# Nanobody design against bacterial uL15

The target is bacterial large ribosomal subunit protein uL15.

Target sequence: MMTTRGGKGQTARSGKPHPYAGFEGGQMPLVRRVPKRGFTPPHRIPCAIVNLASLDQFEDGTVITPELLEGNGLVKSLKFPIKILGQGDVKKTFTIYVHRISESAKAKIEKAGGKVEVI

Starting nanobody (sequential numbering, not an antibody scheme): EVQLQASGGGLVQAGGSLRLSCAASGRTSDFLAIAWFRQAPGKEREFVTAIIWRYGGTSYTDSVKGRFTISRDNAKNTVYLEMNSLKPEDTAVYYCATGGARRPLRLPGPGSYEYWGQGTQVTVSS

The two are predicted to dock like this:
Amino acid sequence: MMTTRGGKGQTARSGKPHPYAGFEGGQMPLVRRVPKRGFTPPHRIPCAIVNLASLDQFEDGTVITPELLEGNGLVKSLKFPIKILGQGDVKKTFTIYVHRISESAKAKIEKAGGKVEVI
Amino acid sequence: EVQLQASGGGLVQAGGSLRLSCAASGRTSDFLAIAWFRQAPGKEREFVTAIIWRYGGTSYTDSVKGRFTISRDNAKNTVYLEMNSLKPEDTAVYYCATGGARRPLRLPGPGSYEYWGQGTQVTVSS
């Protein structure tokens, strides 16, 4: 009988439906479940990321612009669009000019009385 | 080296209108915002309105919303303030001011503005 799987026998059929955290299964050990670093989806323009928490260094009422973010080291250059993400909280009232912003970040800024203009 | 020239003030009856101009010269690429402040006798300078030069966004103090309109003409490096429905309490010396783009700027805070024009007097009679 041909057994392409050597002493593995017949299984096939049922095969291994789900190897588990397992030892033998070929199914994902921890390494395979770790997200790959550096994966960038194709066809996206990279954005410089700024989290809301990093804006706390500025005084209440400050106008936040790409130029201010670059001048204060929060972004490395102005070559790429800047996106603000909602990590952190904001209590200060900012007027923000930015290329992109997550919905959660925008909601937090507006709840604090600030204003966001997408440019 | 930045210079601002405010003009267009005058005497007007209540309900009337005026248009102020703020002409900027010098290193205009450094402007973040041009703002109008006003100072009545015996009072501190107070914020009236501002425009973000590069992005066009505007802000107004509550007492002038709906009556005042700020606008810009980038080709002339000039900002205008159209003041309508003027009231005696609008009487003040009006100043325009600007601050740099890479330094923090608080729109209503006069201490954030590096360059100030000479004032122009607006007097609204009842």

All structures and outcomes here are computed, and none has been measured experimentally.

## Round 1

With L32->I, G57->F and R103->K, the nanobody is predicted to associate less readily than the starting design, which remains the incumbent. In CDR2, F57 covers target Y97, E117 and I119, where glycine only grazed Y97. However, CDR1's I32 gives up leucine's fit against target V63 and T65, binder Y55 also leaves T65, and CDR3's K103 loses a faint touch on target L68. The new aromatic contacts may not repay these losses.

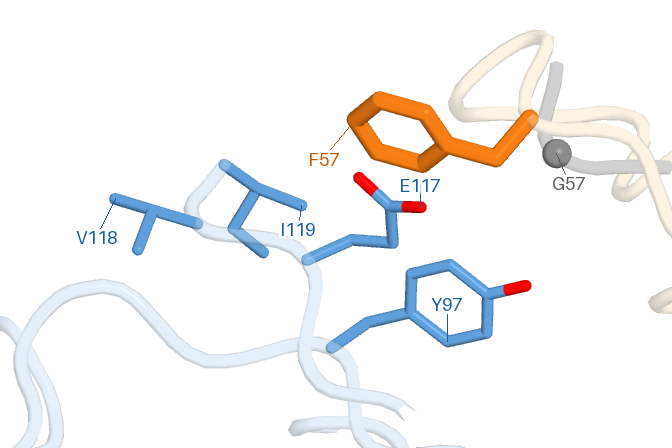
G57->F near target Y97, E117 and I119, with the old side chain gray, the new one orange and target residues blue. Here and below, any dashes link polar atoms that lie close in one sampled model; the description keeps to bonds found in a majority of the models.

## Round 2

L32->Y, Y55->M and R106->K together appear to compromise predicted binding severely, and are dropped. No reliable pose emerges, so only the old contacts are known. In the incumbent, CDR2's Y55 lies against target T65, P66, Y97 and I119 and hydrogen-bonds to E67. Methionine has neither its ring nor its hydroxyl, making that swap a plausible but unisolated cause.

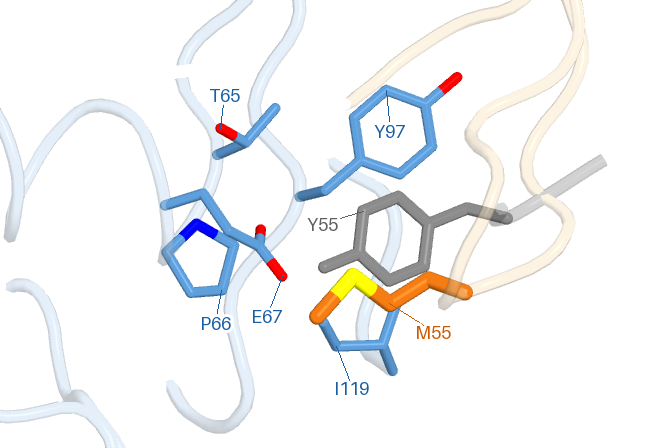
Y55->M beside target T65, P66, E67, Y97 and I119.

## Round 3

My read on Y55->H, G57->P and R102->V: probably a loss in predicted affinity. The shorter H55 keeps target Y97 and I119 but loses T65, P66 and the E67 hydrogen bond. P57 merely brushes target K115 and may constrain CDR2. In CDR3, V102 cannot reproduce arginine's salt bridge to target E70. The incumbent stays.

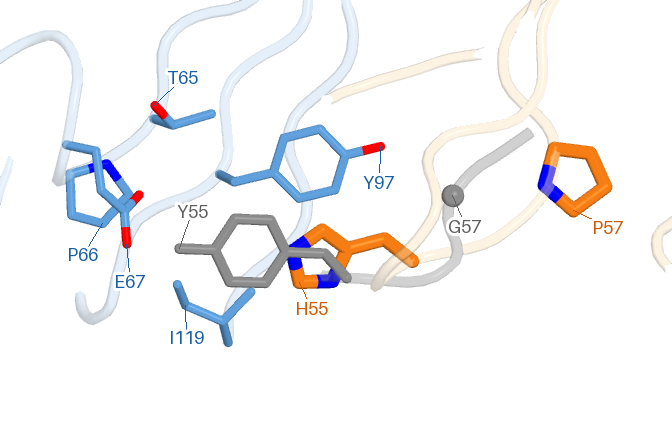
Y55->H and G57->P with target T65, P66, E67, Y97 and I119.

## Round 4

The A101->P, P104->A variant is predicted to associate about as readily as the incumbent and is not kept. P101 settles against target E67, which alanine hardly reached, and makes a backbone hydrogen bond with L68. A104 trades proline's snug contact with L68 for glancing ones with target F58, T62 and L68, while binder L32 leaves V63. Gains and losses may cancel.

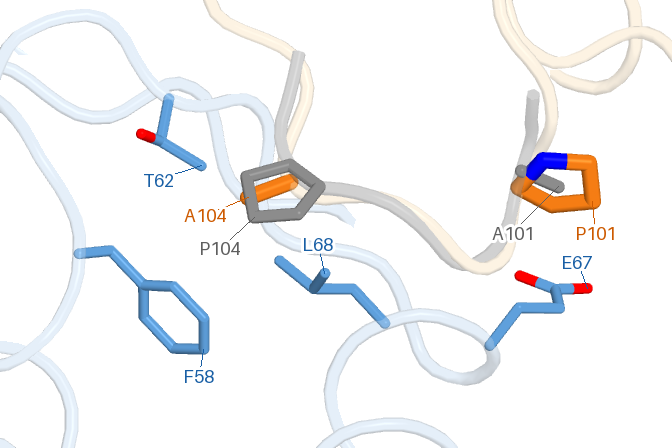
A101->P and P104->A among target F58, T62, E67 and L68.

## Round 5

In the models, G57->Y with R102->N appears to weaken binding sharply, so the incumbent stands. The variant has no dependable placement. Asparagine removes the charge that paired with target E70, and tyrosine adds a large ring where glycine sat close to target Y97. Crowding is possible, though the two effects cannot be separated.

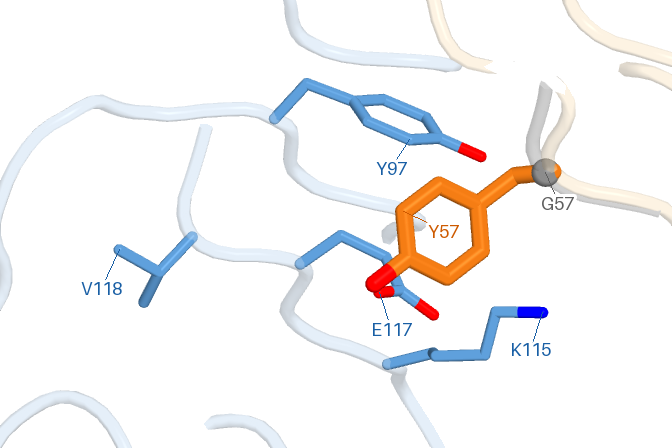
G57->Y, laid onto the earlier design's pose, near target Y97, K115, E117 and V118.

## Round 6

For G57->L and R102->E, my read is a probable large loss in predicted affinity, again without a trustworthy pose. E102 would put a negative charge near target E70. Every variant replacing binder G57 so far has fared worse, whether with an aromatic, aliphatic or proline residue, hinting that CDR2 needs glycine's small size or backbone freedom. Neither swap is kept.

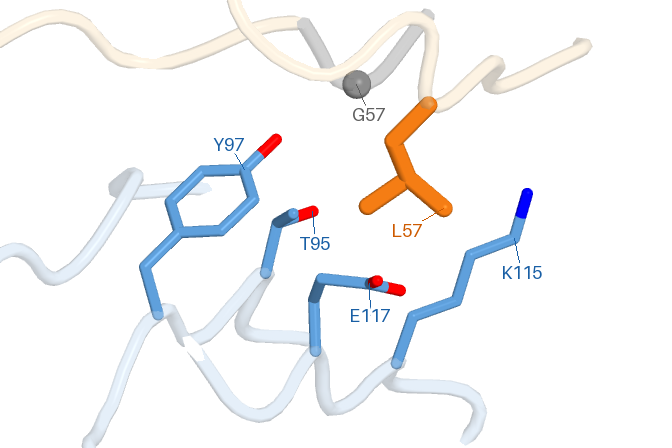
G57->L near target T95, Y97, K115 and E117.

## Round 7

With R102->M and R106->K, association is predicted to be about as ready as the incumbent's, and the swaps are set aside. M102 has no lasting target contact, so the E70 salt bridge looks dispensable. CDR3's K106 still pairs with target E59 but loses arginine's contact with G61 and its hydrogen bond to the D60 backbone. This tolerance shifts suspicion in round 2 toward binder positions 32 and 55.

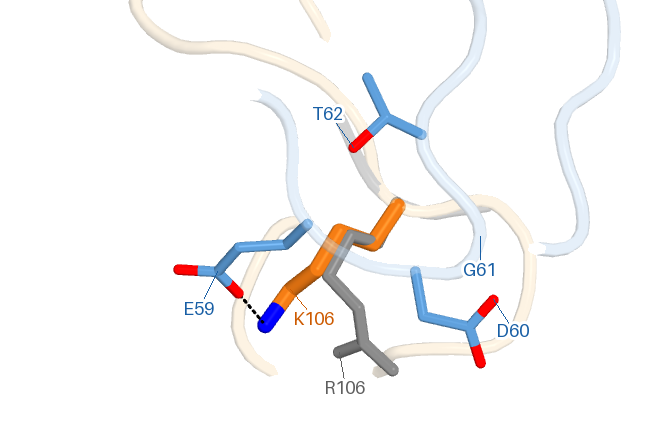
R106->K beside target E59, D60, G61 and T62.

## Round 8

Computationally, R54->S, A101->L and R102->Y appear neutral as a set and are not adopted. CDR2's S54 abandons arginine's salt bridge to target E67, and Y102 gives up the one to E70. In exchange, L101 and Y102 both rest against E67, and binder P104 gains target F58. Shape complementarity around the glutamate may substitute for charge pairing.

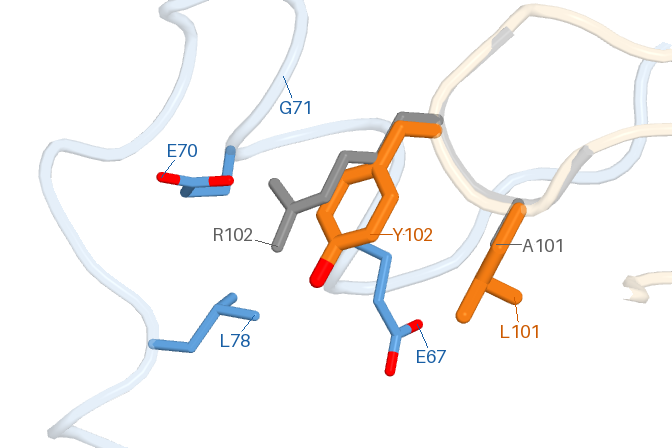
R102->Y and A101->L near target E67, E70, G71 and L78.

## Round 9

My read on A101->L, G109->L and P110->A: probably no real difference in predicted affinity. L101 again reaches target E67, while CDR3 positions 109 and 110 make no persistent target contact before or after. Binder T58 loses its backbone hydrogen bond to target K115. Extra bulk at 101 brings no evident net benefit, and the incumbent stays.

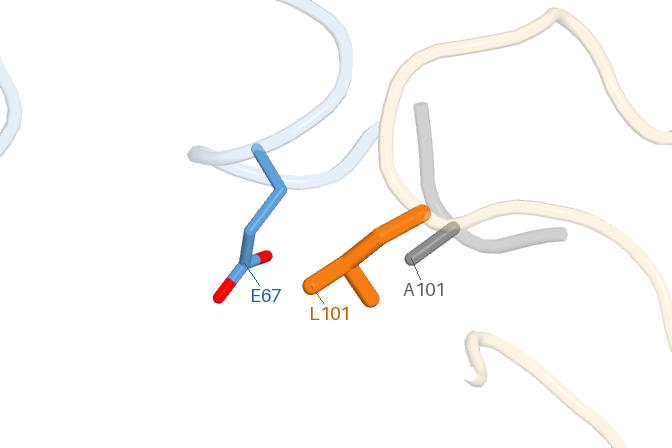
A101->L beside target E67.

## Round 10

The R54->Y, G57->W variant is predicted to associate far less readily than the incumbent and is discarded. Its pose is unresolved. Tyrosine cannot form R54's salt bridge to target E67, but that loss was tolerated in round 8. Bulk in CDR2 seems the likelier problem, particularly tryptophan in place of glycine near target Y97.

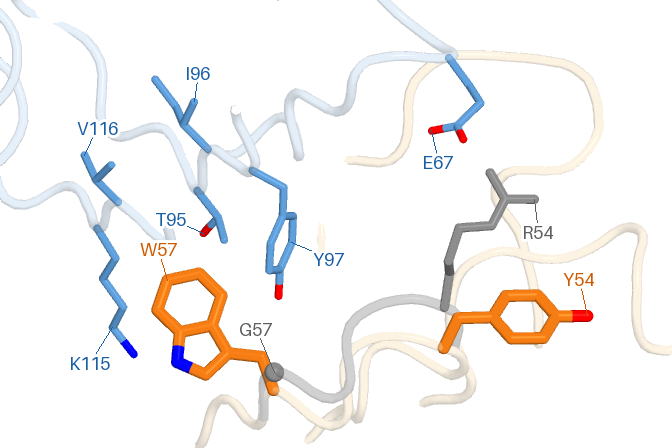
G57->W and R54->Y with target E67, T95, Y97 and K115.

## Round 11

Per the models, R102->Y, L107->F and P108->G appear to boost binding, and this variant becomes the incumbent. Y102 exchanges the salt bridge with target E70 for contact with E67 and G71, and binder A101 closes onto E67. F107 occupies leucine's place on target V63, while G108 stays off the interface, as proline did. Binder L32 loses V63, and T58 loses its bond to K115.

Y102 also featured in a neutral round, so it cannot take sole credit. A broader hydrophobic face at 107 and a more flexible loop may contribute.

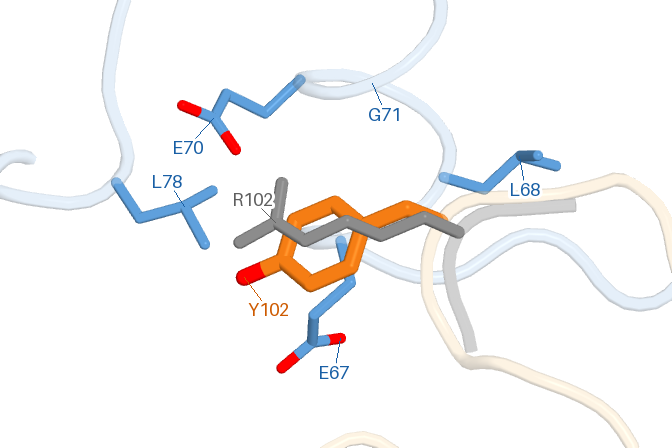
R102->Y among target E67, L68, E70, G71 and L78.

## Round 12

My read on F31->I and G109->E: probably a gain in predicted affinity, and both are carried forward. Neither the CDR1 nor the CDR3 position holds a contact with the target, before or after. The visible change is a new hydrogen bond from binder Y102 to target E70, suggesting an indirect adjustment that lets the tyrosine hydroxyl reach the carboxylate.

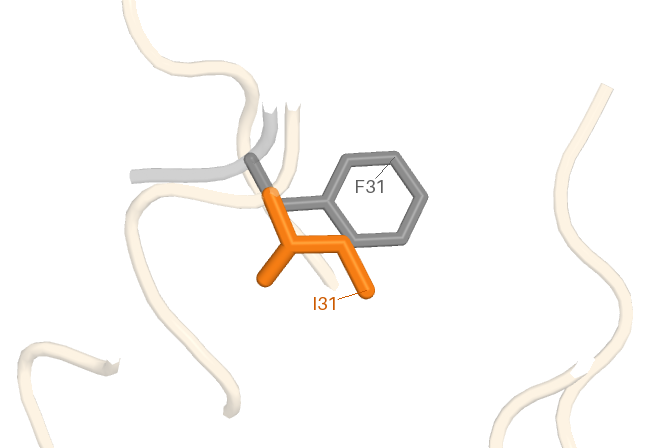
F31->I, with no target residue close enough to draw.

## Round 13

Adding G100->L and S112->D gives a variant predicted to associate more readily, and it becomes the incumbent. Both CDR3 positions remain clear of the target. Binder L105 loses some contact with target V63, and R106 loses its hydrogen bond to the D60 backbone. The contacts do not explain the gain; an effect on loop shape is only a guess.

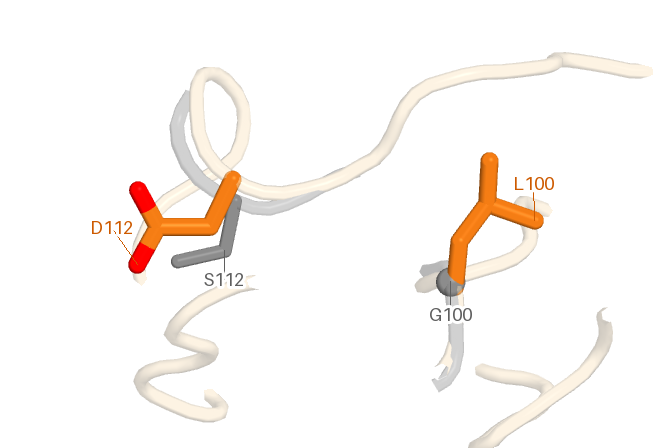
G100->L and S112->D, with no target residue close enough to draw.

## Round 14

R54->S with A101->L appears neutral for modelled binding, leaving the incumbent in place. S54 lets go of target E67, while L101 contacts it as alanine already does. Binder Y102 picks up target G71, and L32 slips off T65. As in round 8, the R54 salt bridge seems expendable, at least alongside L101.

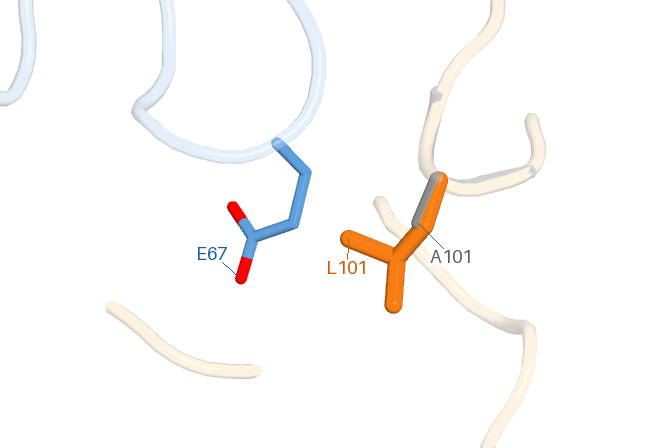
A101->L next to target E67.

## Round 15

My read on L32->M, Y55->E and F107->W: probably a large loss in predicted affinity, so none is kept. M32 preserves contact with target T65, and W107 keeps V63 while adding contact and a hydrogen bond with Y97. E55 retains target P66 and I119 and hydrogen-bonds to H99, but loses T65 and Y97 and puts its negative charge near E67, tyrosine's former hydrogen-bond partner. Binder R54 loses its E67 salt bridge, and Y102 shifts from E67 to G71. Repulsion and the missing ring likely outweigh the additions.

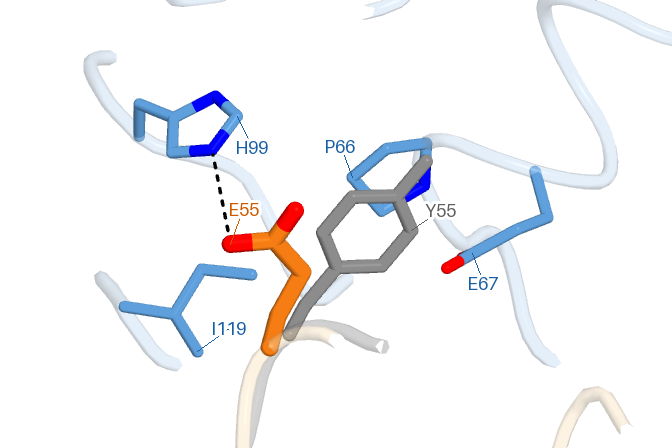
Y55->E near target P66, E67, H99 and I119, with the old binder laid onto the new pose.

## What the target wants

The best design is the round 13 incumbent, carrying F31->I, G100->L, R102->Y, L107->F, P108->G, G109->E and S112->D. It is predicted to bind far better than the start, with a confidently modelled interface.

Final sequence: EVQLQASGGGLVQAGGSLRLSCAASGRTSDILAIAWFRQAPGKEREFVTAIIWRYGGTSYTDSVKGRFTISRDNAKNTVYLEMNSLKPEDTAVYYCATGLAYRPLRFGEPGDYEYWGQGTQVTVSS

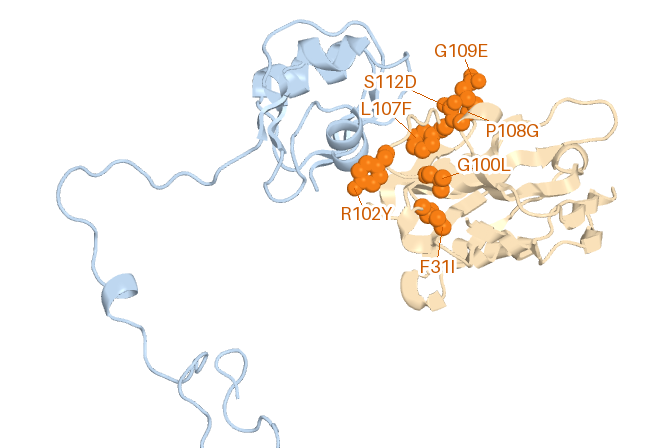
The final complex, with the target pale blue, the binder pale orange and side chains that differ from the start as orange spheres.

In CDR2, the predictions favor tyrosine at binder 55, with its ring against target T65, P66, Y97 and I119 and a hydrogen bond to E67. Hydrophobic I52 adds contact with target Y97, and CDR1's L32 with T65. Binder R54 pairs with E67, although variants with serine there hold level.

In CDR3, they favor a small A101 and an aromatic Y102 against target E67, with the tyrosine hydrogen-bonding to E70. Binder P104 meets target L68, L105 forms a backbone hydrogen bond with V63, and hydrophobic F107 covers V63. The long R106 side chain lies along target E59 and G61. Fit around these glutamates seems to matter more than positive charge, and loop positions outside the interface can also help.

The predictions disfavor acidic side chains facing target E67 or E70, and replacing binder Y55, G57 or, less clearly, L32. Because every swap comes with others, these preferences remain inferences from combinations.